Researcher: The target is a GAF domain-containing protein from Bacillus: MLVYIQKNPTTTEGVLNRIQKILDGLAADIKTDIGEKHRCGFWAADEESLRLICGSSGFPQEYTSSRELPINDSIAGRCFRKSQIINVADETTDGDWSESDSSNTYKSLICIPIKDWGVVTIDAKREMNDNTLQIAQLYCSIISGFLGELYEFMQAEDSRAIFEQSLISEDEVAVNVES

The starting design is an antibody Fv: VH: QVQLVQSGAEVKKPGSSVKVSCKASGGTIYDMTLSWVRQAPGQGLEWMGWIDVERGKTNYAQKFQGRVIITADESSNTAYMELNSLKSEDTAVYYCAKINYVANRPLFGGIHAILKIWGQGTMVTVSS VL: DIVLTQTPLSLPVSLGDQASISCRSSQSLLYRGGSTSLHWYLQKPGQSPKLLIYKVSKRASGVPDRFSGSGSGTDFTLKISRVEAEDLGVYFCSQDDKDLRFTFGAGTKLELK

A model of the two together, with the target as the first chain:
């Protein structure tokens, strides 16, 4: 693991591509259980919001530059602030639910916290069972492990801050920590 | 928007207990963490504790541990703070406040808390 | 518990003055990952406290830009560039720790000379 990470680019694009592959793998593995219409997203906490960093197919392209979920007034936000997995069969009945552009496309929602850094969301048309949740937790543990190792390899606080800002910005700033 | 409305002023004798209520509107307390803060006349703010209603978890300031009990009733959308064995120095305005969570920086900044929404306060006077 | 020490406890001013309030913590508020959890509240006479500044320097919604916060580690400052009558009251610094426990400074009363 450590040698592999040290040999790969640590640019924002490289990190995003790996998270993207993990989410695509998750989406593929749960498809047999929950059908064709679903999407998986990774959202990073920033101030009072969760911002979409990347996701499997089904997210509008502009979401990574504009979509925010309020930490204090959304289902994903409750997952983040409580550090608890949430599995909601009908999100419209949840007290933290709010309408969005995709409100009529999806009905159910799983949210899984990634430490206190962000959340993974899974949107689907039908209620998701314990098998789907277990698969999701496995993939989220991989994301959490990868980000934890990346955090430790970015030894300088300035390097971490530059990387974090580039995750949420269209103005990419490459973190060149290759040695 | 979330609003917090507290019960009215109370006059209590030393050794008794007081139970102050905090009713939420514009949101369900099940999804909230509610904090209690007191202020003696002419003095500063003193955090007493909070309750995370969904998890049933409480956290009390050491000074009040063993004397304070913070509870909630989902059906009435109301939180309560009970302070036992009252003394004259417990004379204060008691506030409830909703915790809002913030991250300090993108991703690795962790989670922190602010008290954004406050009740109007409840004066509790302890005198013989 | 983390102790926050505010100075001065009373700050007499004239309208239009610049004002500066100090808050010093008994230990560093810089947590792993570089986060800092120092906040400022204003309590006007007869009112509940209101959030003014959070995360050292971020103004809450509706707070004028004449208010600014700065500092790091153990030393923090709130500045008001031009004091107005609506700014009078008691200013409290506050922190939350890793367990989301709070402490407050004793307060600084901003009042007319």
């Amino acid at each position: 693991m450590l040698v592999y990470i040290q040999k790969n680019p640590t640019t924002t694009e490289g990190v995003l591509n790996r998270i993207q592959k993990i989410l695509d793998g998750l989406a593929a593995d749960i498809k047999t259980d929950i059908g064709e219409k679903h999407r998986c997203g990774f959202w990073a906490a920033d101030e009072e919001s969760l911002r979409l960093i990347c996701g499997s197919s089904g997210f509008p392209q502009e979401y990574t530059s504009s979509r925010e979920l309020p930490i204090n007034d959304s289902i994903a936000g409750r997952c983040f602030r409580k550090s608890q997995i949430i599995n909601v069969a009908d999100e419209t009945t949840d007290g933290d639910w709010s309408e969005s552009d995709s409100s009529n496309t999806y009905k159910s929602l799983i949210c899984i916290p990634i430490k206190d850094w962000g959340v993974v969301t899974i949107d689907a048309k039908r209620e998701m069972n314990d098998n789907t949740l277990q698969i999701a937790q496995l993939y989220c543990s991989i994301i959490s492990g990868f980000l934890g190792e990346l955090y430790e390899f970015m030894q300088a606080e300035d390097s971490r801050a530059i990387f974090e800002q580039s995750l949420i910005s269209e103005d990419e700033v490459a973190v060149n920590v290759e040695s | 928007q979330v609003q917090l409305v507290q019960s009215g002023a109370e006059v209590k004798k030393p050794g008794s207990s007081v139970k102050v209520s905090c009713k939420a509107s514009g949101g369900t307390i099940y999804d909230m963490t509610l904090s209690w803060v007191r202020q003696a006349p002419g003095q500063g703010l003193e955090w007493m504790g909070w309750i995370d209603v969904e998890r049933g978890k409480t956290n009390y300031a050491q000074k009040f541990q063993g004397r304070v009990i913070i509870t909630a009733d989902e059906s009435s959308n109301t939180a309560y703070m009970e302070l036992n064995s009252l003394k004259s120095e417990d004379t204060a305005v008691y506030y409830c406040a909703k915790i809002n969570y913030v991250a300090n920086r993108p991703l690795f900044g962790g989670i922190h808390a602010i008290l954004k929404i406050w009740g109007q306060g409840t004066m509790v006077t302890v005198s013989s | 518990d983390i102790v926050l020490t505010q100075t001065p406890l009373s700050l007499p001013v004239s309208l239009g003055d610049q004002a500066s309030i100090s808050c010093r913590s008994s230990q560093s508020l810089l947590y792993r990952g570089g986060s800092t959890s120092l906040h400022w509240y204003l309590q006007k006479p007869g009112q509940s406290p209101k959030l003014l500044i959070y995360k050292v320097s971020k103004r809450a919604s509706g707070v004028p830009d004449r208010f600014s916060g700065s500092g790091s580690g153990t030393d923090f400052t709130l500045k008001i560039s031009r004091v107005e009558a609506e700014d009078l009251g008691v200013y409290f610094c506050s922190q939350d720790d890793k367990d989301l426990r709070f402490t407050f400074g004793a307060g600084t009363k901003l009042e007319l000379k």

How does it sit?

Modeller: Mostly through CDR-H3. Heavy P106, L107 and F108 lie against target residues including W117, Y151, F163, L167 and I168, while heavy I111 rests on F80 and R81. Acidic side chains in CDR-H1 and CDR-H2 pair with target R78 and K82, and light K55 and K58 with target E47.

Numbering is sequential along each chain, and residues not marked heavy or light are the target's. All structures and outcomes here are computed, not measured. Each step is compared with the template, the best design so far.

Researcher: Is heavy P106Q a predicted gain or loss for binding?

Modeller: A large loss. The proline lies against D46, E164 and I168, whereas the glutamine variant has no reliable pose. A flexible, polar side chain may be a poor replacement for that nonpolar ring.

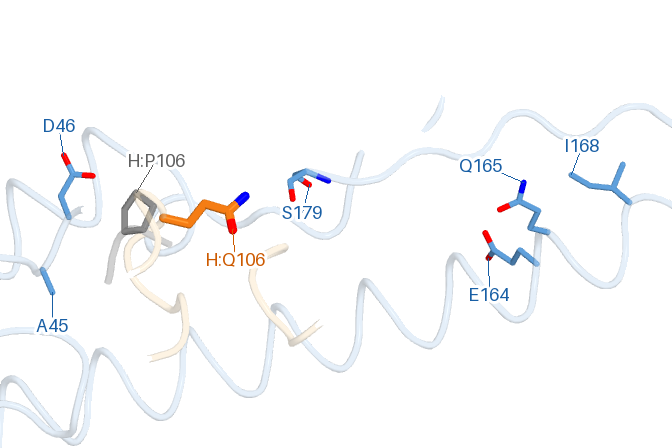
Heavy P106Q near target D46, E164 and I168, with the old side chain gray, the new one orange and target residues blue. In every panel, a dashed line is a polar contact in that particular model; the text follows the consensus of the predictions, so the two can differ.

Researcher: Does heavy D31Q+R105H+I111L gain or lose affinity?

Modeller: It is predicted to lose a great deal, and cannot be placed with confidence. It removes the charges linking heavy D31 to R78 and heavy R105 to E157 and E164, and reshapes the side chain on F80. No single substitution can be blamed.

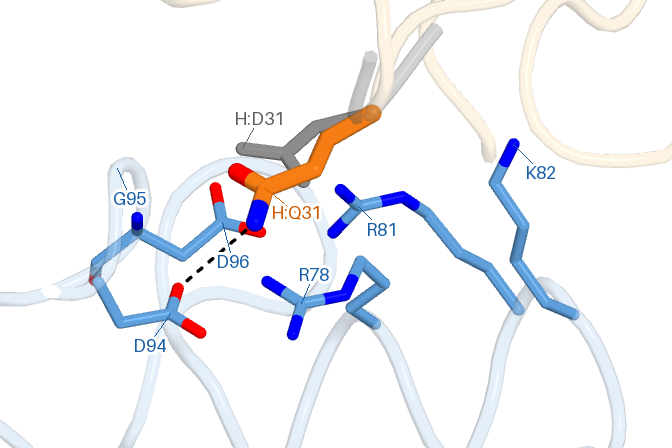
Heavy D31Q with target R78, R81, D94 and D96.

Researcher: Does heavy G110E favour or disfavour binding?

Modeller: Neither, as modelled, so the template stays. The glycine only grazes D116, and the glutamate finds no lasting partner, so its charge apparently adds little.

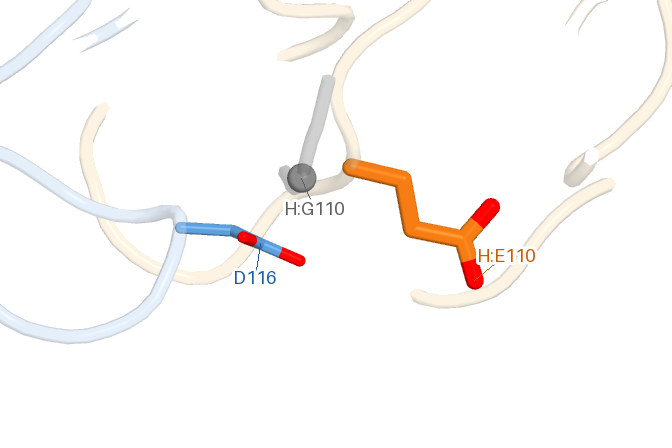
Heavy G110E beside target D116.

Researcher: Does heavy N104G hold onto the target as well as the template?

Modeller: Yes, and even better in the prediction, so it becomes the template. Neither side chain keeps a contact, but neighbouring heavy A103 now nestles against E47. Glycine may let the loop bend more comfortably, though the contacts explain little.

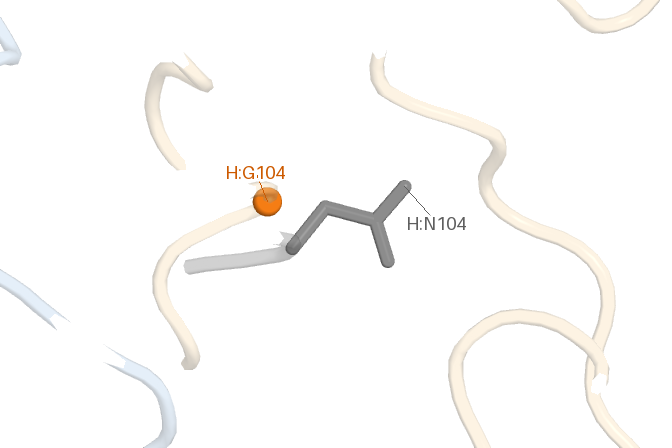
Heavy N104G, with no target residue close enough to draw.

Researcher: Would heavy G109T make binding worse or better?

Modeller: Much worse, computationally. The glycine has no stable contact, and threonine merely brushes A45, D116 and W117. Meanwhile heavy R105 loses its salt bridges to E157 and E164, and heavy P106 leaves E164. A branched side chain here probably distorts the loop.

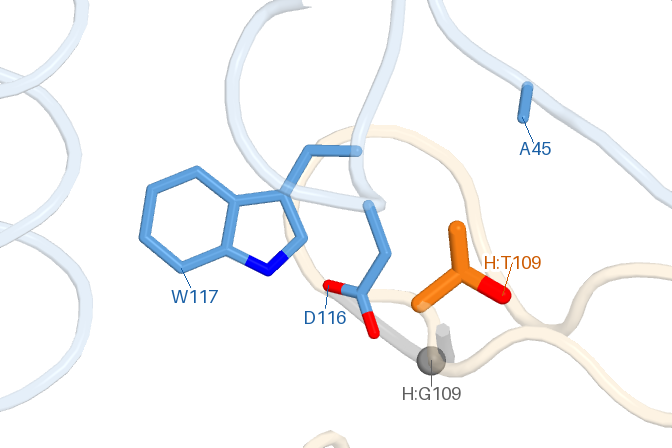
Heavy G109T near target A45, D116 and W117.

Researcher: Would heavy P106N be expected to raise or lower binding?

Modeller: Lower it, most likely. Asparagine gives up the proline's contacts with D46, E164 and I168 and only skims A45. Farther away, heavy E54 parts from R78. As with glutamine, a polar amide seems ill suited here.

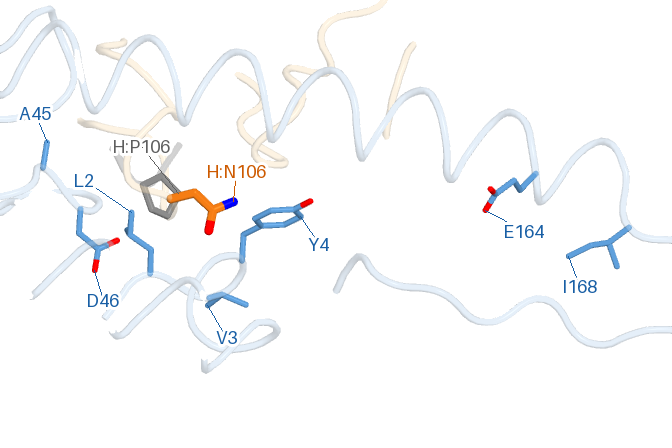
Heavy P106N with target A45, D46, E164 and I168.

Researcher: Is light K58R a gain or a loss?

Modeller: Seemingly a wash, and it is not kept. Arginine forms the same salt bridge with E47 as lysine, suggesting that either positive side chain serves.

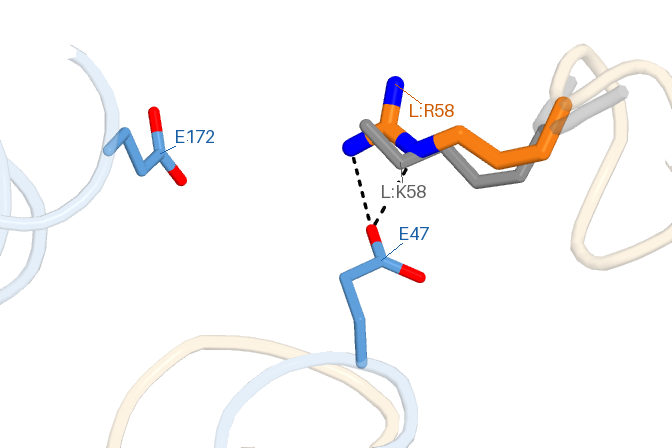
Light K58R near target E47 and E172.

Researcher: Does heavy Y30G+F108V, together with light Y54R, lose or gain affinity?

Modeller: Neither, by prediction, so the template stands. Valine gives up most of the phenylalanine's packing on W117, Y151, F163 and E164, and heavy position 30 loses a faint touch on K82. Light R54, however, turns a marginal contact into a salt bridge with E47. These effects may cancel.

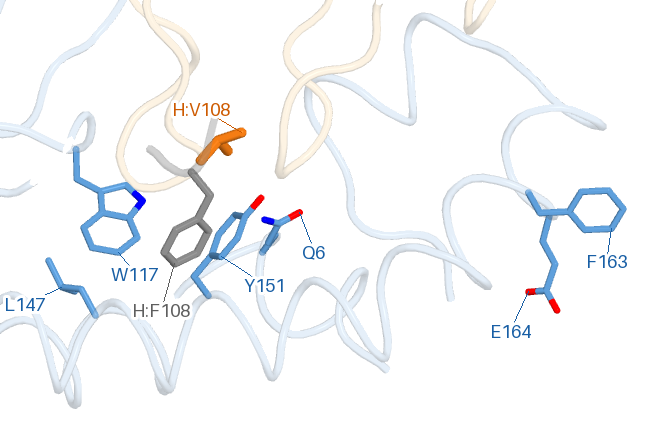
Heavy F108V with target W117, Y151, F163 and E164.

Researcher: What does heavy R105Y+G110T+I114S do to binding?

Modeller: It strongly disfavours it in the model, leaving no trustworthy pose. Tyrosine cannot reproduce the arginine's salt bridges with E157 and E164. But heavy G110 and I114, which have little or no target contact, could matter for loop shape, so the cause is unresolved.

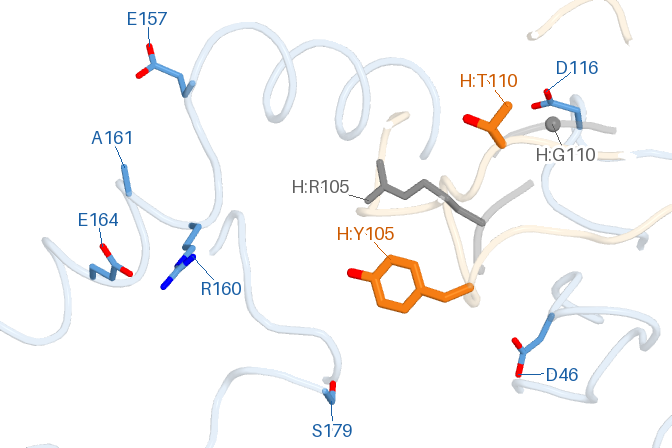
Heavy R105Y+G110T near target D116, E157 and E164.

Researcher: Does heavy Y30A+E54Y+G110H hold on as well as the template?

Modeller: No, it is predicted to hold less well. Heavy position 54 trades salt bridges with R78 and K82 for packing on Q84. The alanine still just reaches K82, and the histidine has no regular partner. The pose shifts, and heavy P106 leaves E164 and I168. Losing an acid beside a basic patch is a plausible cause, but it is not isolated.

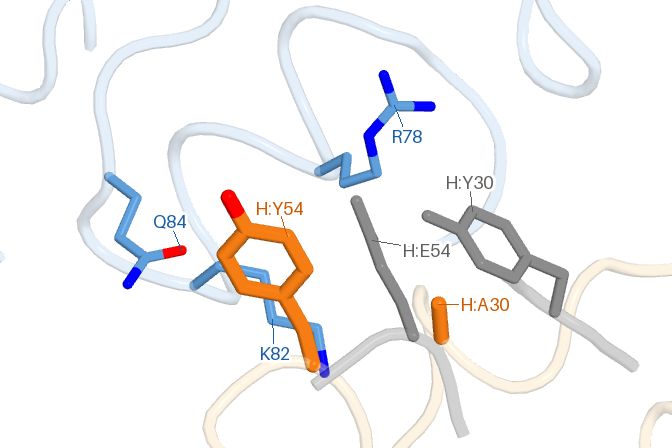
Heavy E54Y+Y30A with target R78, K82 and Q84.

Researcher: Would heavy I111K bind worse or better?

Modeller: Better, as computed, and it becomes the template. Isoleucine simply leans on F80 and R81. Lysine keeps that packing and adds hydrogen bonds to their backbones and to S83, plus a salt bridge with D116. Its long stem and charged tip appear to suit this partly polar site, outweighing lost contacts at heavy D31 and E54.

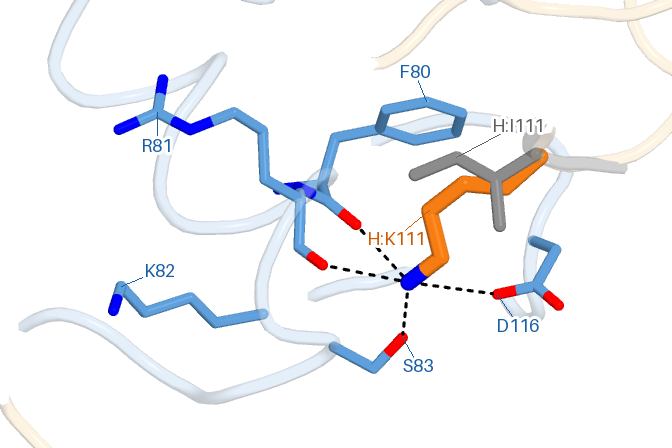
Heavy I111K among target F80, R81, S83 and D116.

Researcher: Would heavy Y101F+P106I+F108L be expected to raise or lower binding?

Modeller: Raise it, most likely, and all three carry forward. Heavy F101 keeps the backbone hydrogen bond to N72 and the packing on R81, neither of which seems to need the hydroxyl. Heavy I106 moves from E164 and I168 towards A44, stays on D46 and gains a backbone hydrogen bond to it. Heavy L108 leaves W117 and Y151 for M154 and L167, retaining F163 and E164. The nonpolar side chains may fit better this way, but credit belongs to the set.

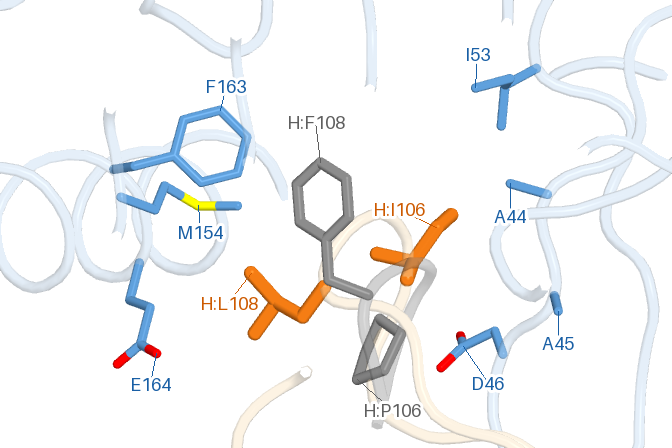
Heavy F108L+P106I with target A44, D46, M154, F163 and E164.

Researcher: Is heavy F101Y+L108I+K111I a gain or a loss?

Modeller: Seemingly a loss. Heavy position 101 keeps its contacts. Heavy I108 abandons the leucine's patch around M154 and F163 for M1, and heavy I111 packs on F80 and R81 without the lysine's hydrogen bonds. Either could contribute.

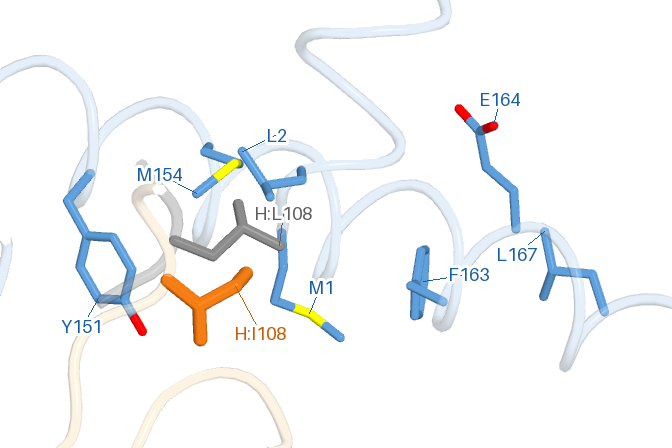
Heavy L108I near target M1, M154, F163 and L167.

Researcher: Does heavy K111V lose or gain affinity?

Modeller: It loses predicted affinity. Valine touches F80 and D116, but its side chain cannot hydrogen bond to F80, R81 or S83 as lysine does. Light Y31 also loses its hydrogen bond to D116.

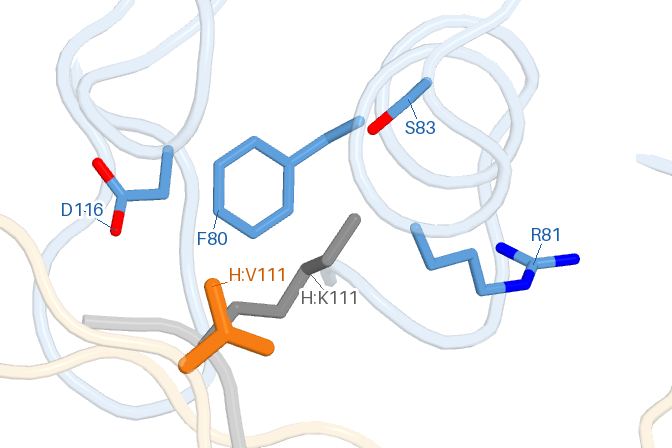
Heavy K111V with target F80, R81, S83 and D116.

Researcher: Does heavy K111I on its own favour or disfavour binding?

Modeller: The prediction is that it disfavours it. Only packing on F80 remains, and light Y31 again lets go of D116. With the valine result, this suggests that lysine's polar tip provides something hydrophobic bulk cannot.

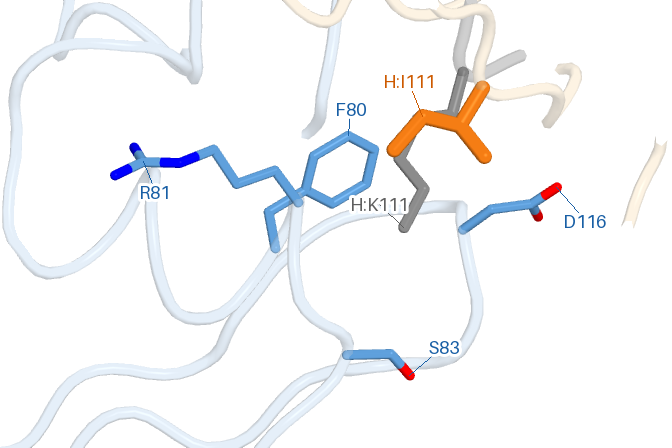
Heavy K111I with target F80, R81, S83 and D116.

Researcher: Which design is best overall?

Modeller: Heavy Y101F+N104G+P106I+F108L+I111K, which has a confidently modelled interface and is predicted to bind far better than the start: VH: QVQLVQSGAEVKKPGSSVKVSCKASGGTIYDMTLSWVRQAPGQGLEWMGWIDVERGKTNYAQKFQGRVIITADESSNTAYMELNSLKSEDTAVYYCAKINFVAGRILLGGKHAILKIWGQGTMVTVSS VL: DIVLTQTPLSLPVSLGDQASISCRSSQSLLYRGGSTSLHWYLQKPGQSPKLLIYKVSKRASGVPDRFSGSGSGTDFTLKISRVEAEDLGVYFCSQDDKDLRFTFGAGTKLELK

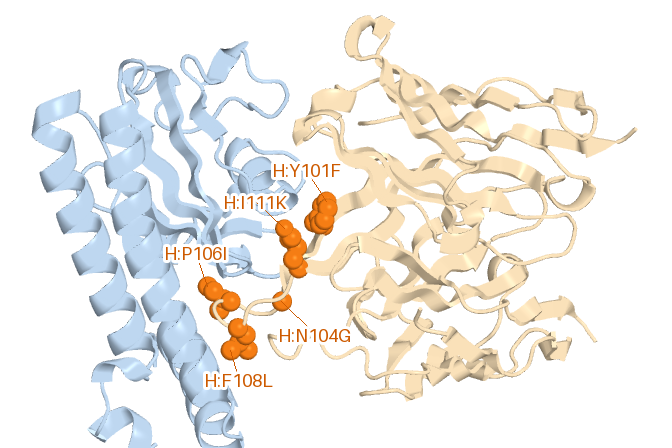
The whole final complex, target pale blue and binder pale orange, with side chains that differ from the start as orange spheres.

Researcher: What does this target want from a binder?

Modeller: The predictions favour nonpolar side chains at heavy 106 to 108, covering A44, F42, I53, M154, F163 and L167, with an aromatic ring at heavy 101 against R81. They favour glycine at heavy 104 and 109, probably for loop shape. The best-supported preference is lysine at heavy 111, hydrogen bonding to the backbones of F80 and R81 and to S83.

Around that core, the best model matches charges: acids at heavy 31, 52 and 54 face R78 and K82, bases at light 55 and 58 face E47, and light R32 pairs with D116. The predictions argue against polar amides at heavy 106, threonine at heavy 109, and valine or isoleucine at heavy 111. More tentatively, they discourage removing the acids that face R78 and K82.